A phenylalanine flanked by two glycines lies at the end of a helix in the bacterial tRNA-acetylating toxin 3, in a largely helical and nonpolar site. Mutations in a nanobody directed at this site were tried one at a time, and each candidate was compared with the best design so far, the incumbent. All structures and all shifts in binding came from computation, with nothing measured.

Target sequence, possibly a single domain: MMFTDWHEAAIGKTHNRMNFDCGDADLNQFLQRHARQNHEKGTTKTYVALDNSDVTRIHGFYSVSPASLIYAQVPGAISKGLGRYDVPVFRLGRLAVDKSMQGQGLGAQLLLSAGKRCIQAALQVGGVALLIDAKNKQVCDWYKGFGAVPLNDQPLSLLLSFKTLYAALSASGRL

Starting nanobody: QVQLQESGGGLVQAGGSLRLSCAASGNLRSLGVMGWYRQAPGKEREFVAAIWGRGLTFYADSVKGRFTISRDNAKNTVYLQMNSLKPEDTAVYYCASIDPDYWGQGTQVTVSS

Predicted structure:
Amino acid sequence: MMFTDWHEAAIGKTHNRMNFDCGDADLNQFLQRHARQNHEKGTTKTYVALDNSDVTRIHGFYSVSPASLIYAQVPGAISKGLGRYDVPVFRLGRLAVDKSMQGQGLGAQLLLSAGKRCIQAALQVGGVALLIDAKNKQVCDWYKGFGAVPLNDQPLSLLLSFKTLYAALSASGRL
Amino acid sequence: QVQLQESGGGLVQAGGSLRLSCAASGNLRSLGVMGWYRQAPGKEREFVAAIWGRGLTFYADSVKGRFTISRDNAKNTVYLQMNSLKPEDTAVYYCASIDPDYWGQGTQVTVSS
């Protein structure tokens, strides 16, 4: 059974960033020290999963920003039908779930939420996929399980096409 | 290219259970979303359940609490456990993958009253 007793919000001043621990020091530090400032500056947008009963408690987060890839980096399954120009994407720079909430499906729900947000933005400005830089093979395999495919030249950098995300959103009823 | 093969259909009395299987074979590079659809005679095909990644599952309202979708990545197989079956669940059940690019041939489920 999946944990669903949460809601999403943009990172804010009142959220308890200091008690969050996903088990990765760099991700913890980003949330604690950089996420809100970068969100306000517009360099990277961060969204948090908040507990419905304790709205300061962060269960997880993701961060997104626009990005561009050289056409040659993009696998044929995603570049098919596109002109030979740089490919607009959205970087999913970070996705993390607190240790206490891991293994309850929140990571997949945040991936879907990031996908929905970026697809909605792409309706206005373009974009065809999420770009994901996995830190290791285990994380890479996790994303591959959702249909992400590696860049032609970087095996730990993956694209999750909006076509796949649209299929998941449609199946979930969240379109 | 990918081939999907359903099995496990049959005739069952109302209140009974069946487990459908969908075995995927072929060039399996990016089977992220797998799902089940059904089509009763004279009706349009309708969504039943889907699984994305390792555990994000979705269900049509008409089957929530009675049907469970699951996935065995080692066997490249998706299952649909159907409990508390009703005559209105009678249909051909189809397995499908990403953006319904691949469809199985279907398996008949008949629930008698």

Residues are numbered sequentially along each chain, without an antibody numbering scheme. Every mutation was made in the nanobody.

The first candidate carried W52L in CDR2. The tryptophan lay against target L111, L112, F146, L165 and A168 and made a hydrogen bond to the backbone of F146. The candidate scored far below the starting design, and the model could not place it reliably on the target. Leucine is nonpolar too, but it probably covered too little of this patch, and its side chain cannot donate a hydrogen bond.

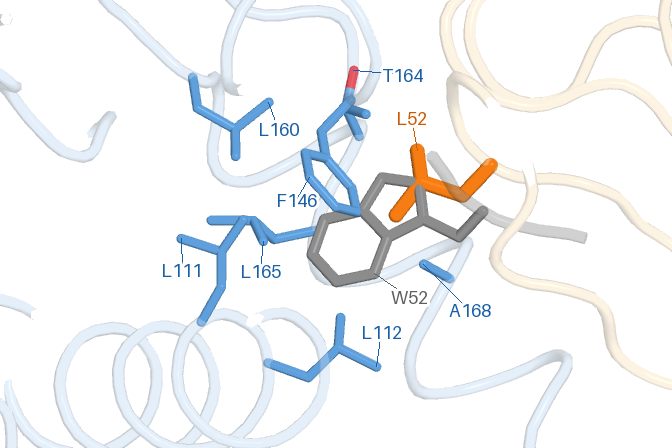
W52L beside target L111, L112, F146, L165 and A168, with the old side chain in gray, the new one in orange and target residues in blue. These views use one predicted model apiece and draw its polar contacts as dashes; the description keeps to bonds found in a majority of the models.

R54N, also in CDR2, replaced an arginine that only grazed target W142 and F146. This mutation was predicted to be severely damaging, and no dependable binding position emerged. Such light contacts did not explain so large a loss, although the long, charged side chain may have helped in ways that direct contacts do not reveal.

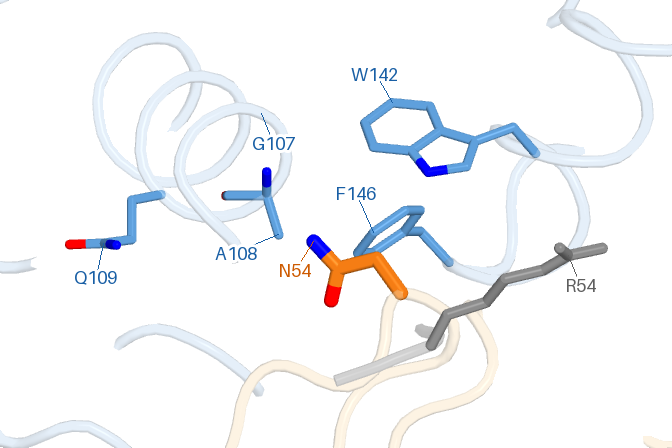
R54N, overlaid on the earlier design's pose, near target A108, W142 and F146.

In CDR3, I98Q put a polar amide in place of an isoleucine at the margin of target T164. By the model, the candidate was less likely to bind, and its placement was uncertain. A branched hydrocarbon may have suited the neighboring helix surface better than a flexible glutamine in need of hydrogen-bond partners.

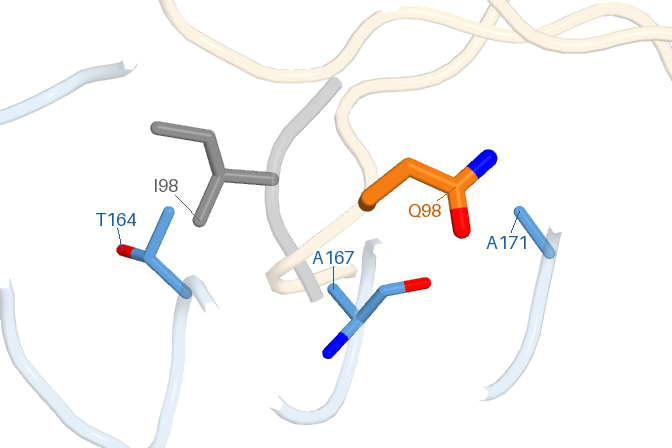
I98Q, overlaid on the earlier design's pose, near target T164, A167 and A171.

G32E added an acidic side chain to CDR1, where the glycine had brushed target G145, F146 and G147. The result was inferior by the score, with no well-defined complex. Glutamate plausibly reached too far into a close approach between the chains, and this stretch of the target offered no positive charge to pair with it.

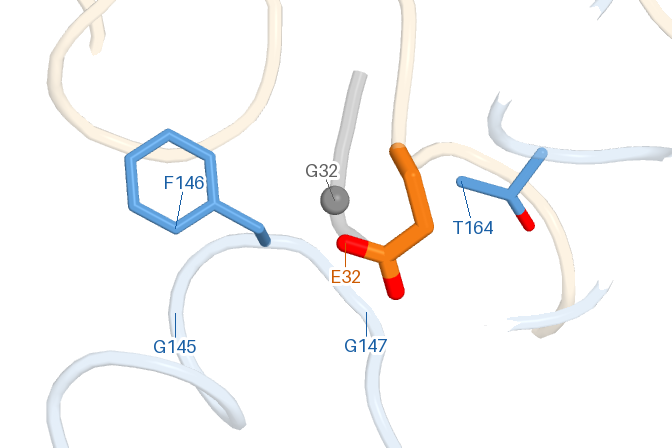
G32E next to target G145, F146, G147 and T164.

A50, at the start of CDR2, made only faint contact with target A171. Mutating it to glutamate, A50E, was predicted to destabilize the complex greatly. The model settled on no trustworthy arrangement. A larger, charged group opposite a target alanine would probably have been both crowded and cut off from water.

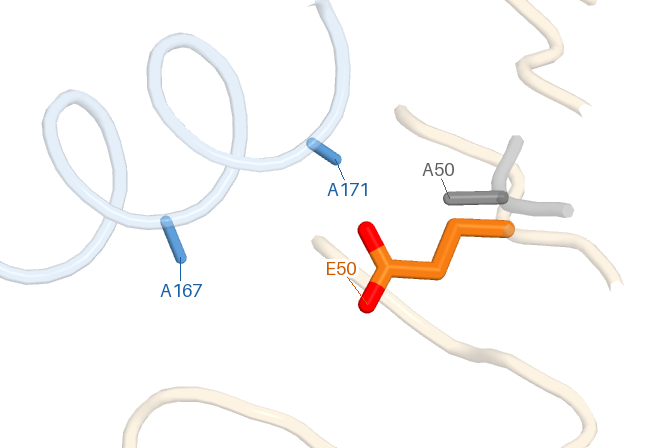
A50E facing target A167 and A171.

F58W enlarged the CDR2 aromatic ring that rested on target A171 and S172. The mutation was predicted to be tolerated, with about the same score, and the starting design remained the incumbent. Tryptophan met the same target residues. Either flat ring could apparently cover these small side chains, and the added area brought no evident benefit.

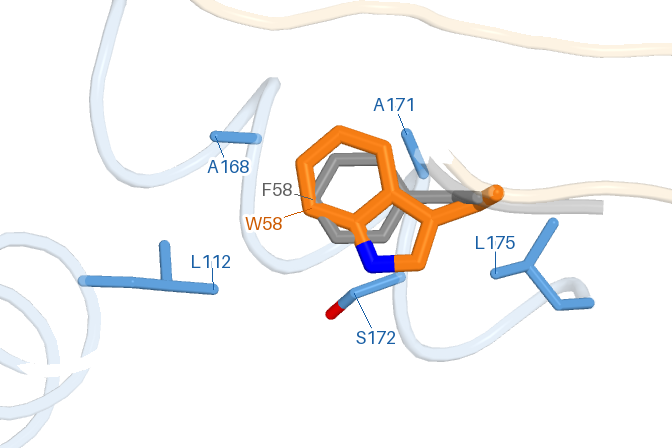
F58W with target L112, A168, A171, S172 and L175.

W52Y exchanged one aromatic residue for another at the position that contacted target L111, L112, F146, L165 and A168 and bonded to the F146 backbone. The candidate was far inferior by the score and could not be positioned with confidence. Tyrosine has a ring and a hydrogen-bond donor, but the ring is smaller and the donor points elsewhere. The particular shape of tryptophan's indole therefore seemed to matter.

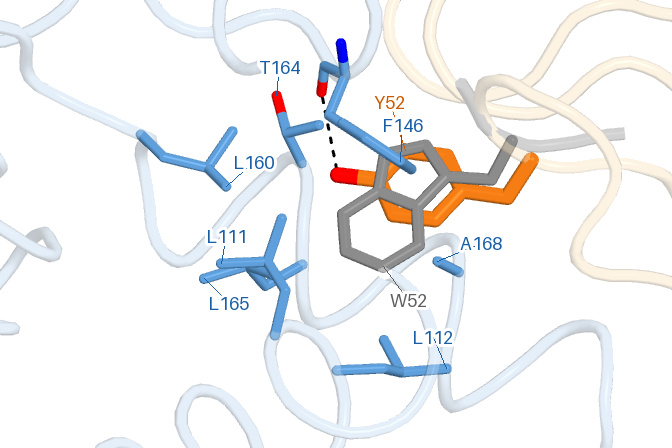
W52Y among target L111, L112, F146, L165 and A168.

G55I placed a branched, nonpolar side chain in the CDR2 loop, where the glycine had just reached target M2. This candidate scored above the starting design and became the incumbent. I55 lightly touched target G105 and A108, while nanobody W52 gained contact with target T164. With so little direct contact from the isoleucine, the gain may have come partly from a change in how the loop sat.

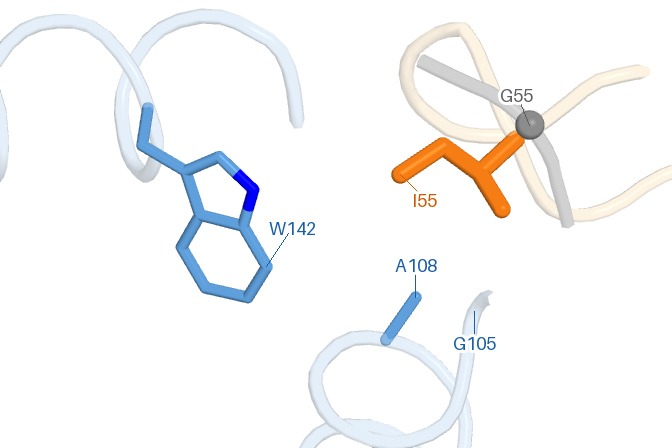
G55I near target G105, A108 and W142.

On the G55I background, F58P removed the aromatic ring lying over target A171 and S172. The model made this candidate less likely to bind than the incumbent. Proline still met both residues, but nanobody W52 lost target L160, and nanobody S30 lost both its contact with target G147 and its hydrogen bond to the backbone of target K144. Proline's small ring and restricted backbone probably shifted the fit well beyond position 58.

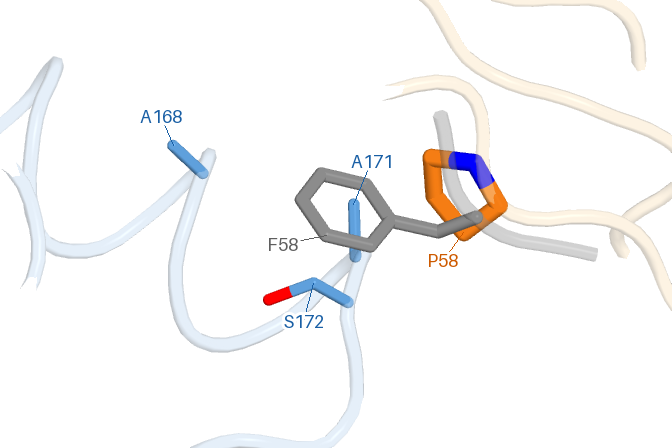
F58P beside target A168, A171 and S172.

V33A trimmed a CDR1 valine that was seated against target A167 and A168. A large destabilization of the complex was predicted, and the nanobody had no reliable position. Because those target alanines protrude so little, the valine's methyl groups were probably needed to fill the space between the chains.

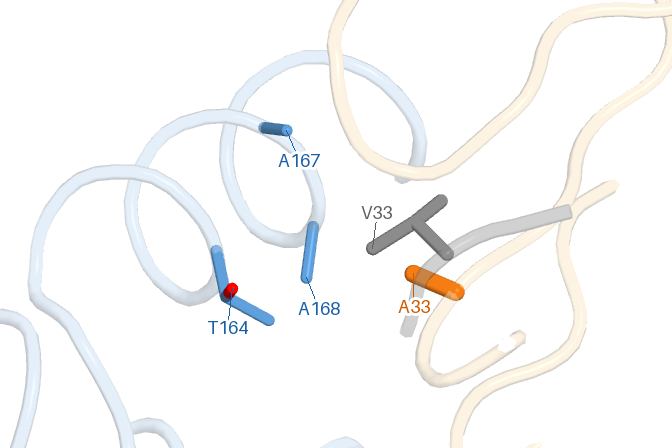
V33A opposite target T164, A167 and A168.

G32L introduced a bulky hydrocarbon where the incumbent's glycine skimmed target F146, G147 and T164. The candidate fell far below the incumbent in score, with no credible complex to inspect. Since uncharged leucine fared poorly as well as glutamate, a side chain projecting too far was a likelier common problem than charge.

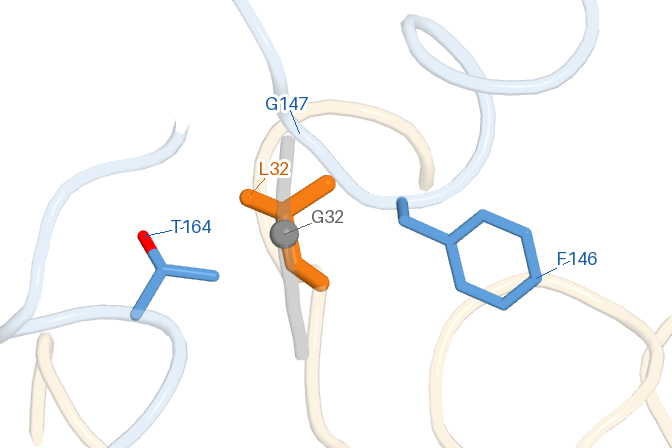
G32L next to target F146, G147 and T164.

The neighboring CDR1 residue, L31, had only glancing contact with target G145 and G147. With L31Y the score was essentially unchanged, and the incumbent was kept. Tyrosine touched the same glycines just as lightly. Nanobody S30 lost its links to target K144 and G147, and nanobody W52 lost target T164, which suggested that these contacts were dispensable and that position 31 was peripheral.

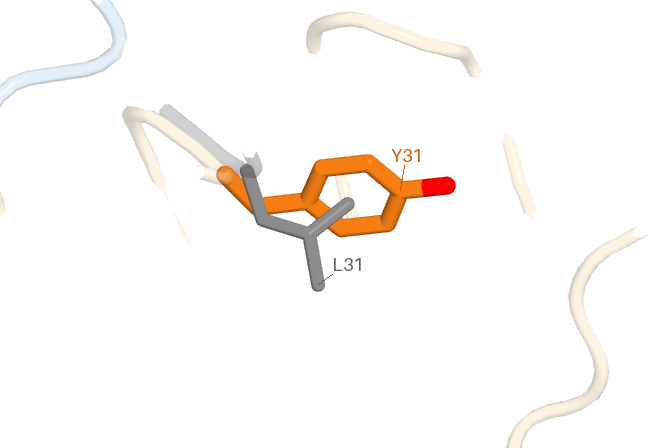
L31Y, with no target residue close enough to be drawn.

W52L was then tried in the design carrying G55I. Here the tryptophan contacted target L111, L112, F146, L160, T164, L165 and A168 and retained its bond to the F146 backbone. The mutation was again predicted to be highly damaging, leaving the binding position unresolved. I55 evidently could not compensate for the loss of the indole.

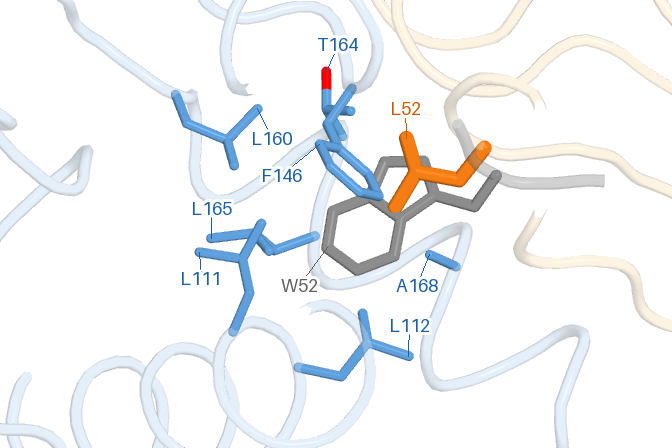
W52L in the G55I background, among target L111, L112, F146, L160, T164, L165 and A168.

G53A added a methyl group to a CDR2 glycine that lay just within reach of target G145 and F146. The candidate was about as likely to bind as the incumbent, by the model, and was not carried forward. Both A53 and I55 of the nanobody now pressed on target F146, whereas S30 lost target G147 and W52 lost target T164. There appeared to be room for the methyl, with gains and losses perhaps canceling.

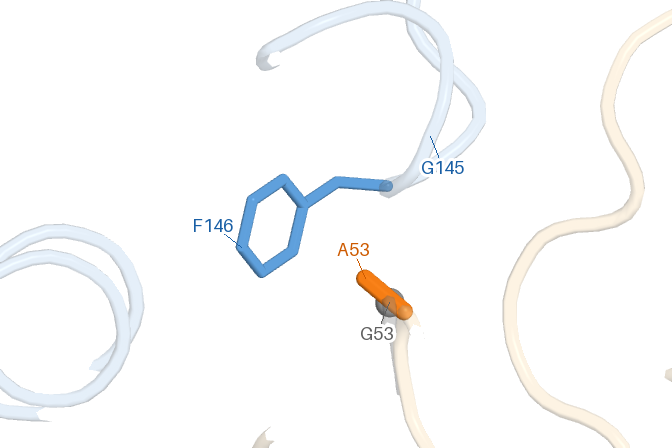
G53A beside target G145 and F146.

V33H brought a polar ring to the position where valine fitted against target A167 and A168. It scored below the incumbent. Histidine held on to A168 but not A167, and nanobody S30 came away from target G147. A flat, polar imidazole was probably a poorer match for these methyl groups than compact valine.

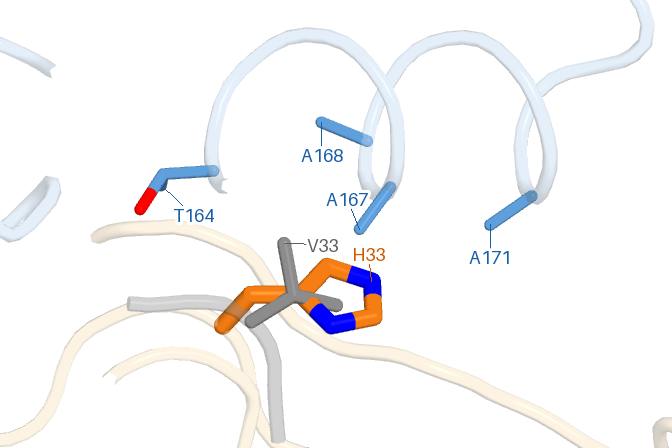
H33 replacing V33 near target T164, A167, A168 and A171.

G32P substituted proline for the flexible CDR1 glycine that grazed target F146, G147 and T164. The candidate was superior by the score and took over as the incumbent, now carrying G55I and G32P. Proline sat firmly against target G147 and T164, and nanobody I55 gained target W142 and F146. Nanobody S30 gave up its links to target K144 and G147, and W52 its contact with target T164. Unlike glutamate or leucine, proline curls back onto its own backbone, so it could plausibly fill a shallow gap while stiffening the loop.

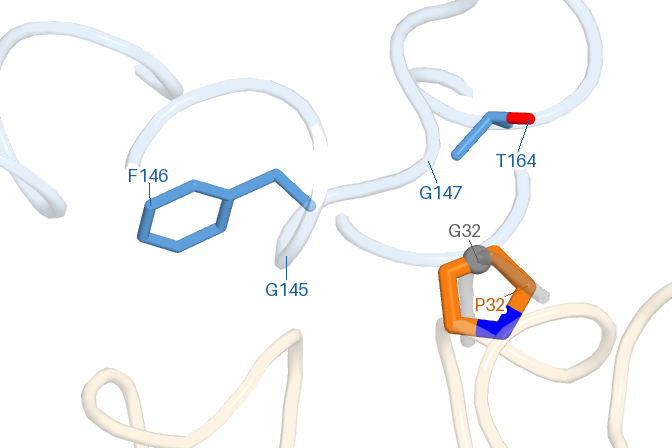
G32P against target G145, F146, G147 and T164.

P100Y changed a CDR3 proline that had no consistent contact with the target. The mutation was predicted to be advantageous and joined G55I and G32P in the incumbent. Y100 lay against target K163, nanobody D99 formed a hydrogen bond to target T164, and nanobody P32 closed on target F146. An aromatic face suits the long hydrocarbon stem and positive tip of a lysine. Removing proline may also have freed CDR3 to bring D99 into position.

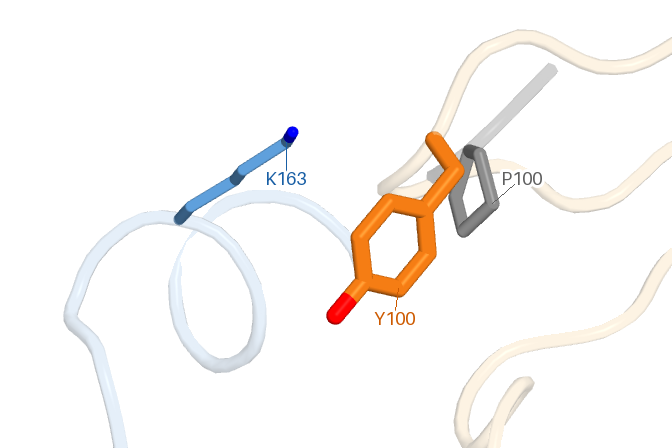
P100Y alongside target K163.

V33L lengthened by one carbon the CDR1 side chain that met target A167 and A168. The candidate was inferior to the incumbent by the score and was dropped. Leucine kept both contacts, but nanobody P32 lost target T164, I98 lost target A167 and Y100 lost target K163. The longer side chain probably held its neighbors off the helix. Together with the alanine and histidine results, this pointed to a space closely matched to valine.

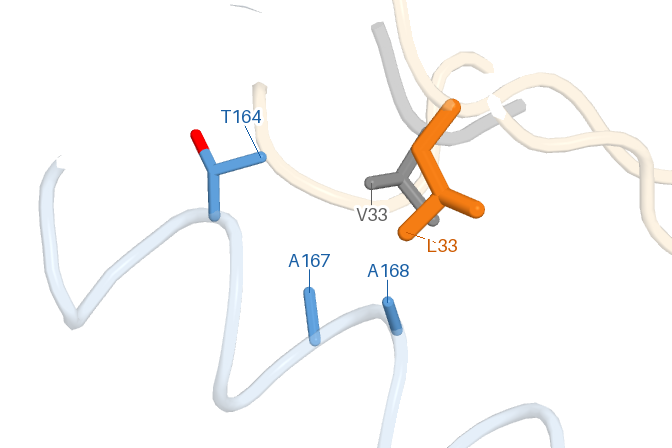
V33L opposite target T164, A167 and A168.

The best design overall combined G55I, G32P and P100Y. It scored far above the starting nanobody, and its interface was predicted with confidence.

Final nanobody: QVQLQESGGGLVQAGGSLRLSCAASGNLRSLPVMGWYRQAPGKEREFVAAIWGRILTFYADSVKGRFTISRDNAKNTVYLQMNSLKPEDTAVYYCASIDYDYWGQGTQVTVSS

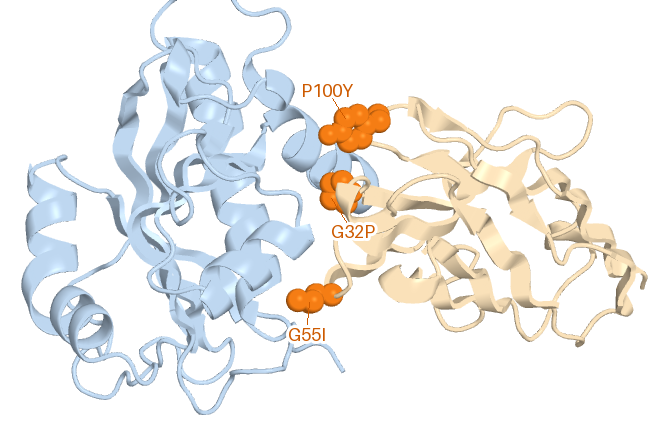
The whole final complex, with the target in pale blue, the nanobody in pale orange and the side chains that differ from the start as orange spheres.

The predictions favored a binder built around W52, with its indole on target L111, L112, F146, L160, L165 and A168 and a hydrogen bond to the F146 backbone. Nonpolar CDR2 residues extended that core: I55 covered target A108, W142 and F146, and L56, which was never varied, covered target M2, A108, Q109 and L112. Position 58 did best with an aromatic ring, phenylalanine or tryptophan, over target A171 and S172, with framework F47 also reaching A171.

In CDR1, the model preferred compact shapes, namely proline at 32 against target F146, G147 and T164, and valine at 33 against target A167 and A168. In CDR3, it favored nonpolar I98 on target A167 and aromatic Y100 on target K163, with D99 between them bonding to target T164. Tyrosine at 31 and alanine at 53 were tolerated without benefit.

The changes to avoid, by these predictions, were smaller substitutes for W52, long side chains at 32, a smaller or larger residue at 33, glutamate at 50, proline at 58 and glutamine at 98. Keeping R54 was also strongly favored, even though it made little direct contact with the target.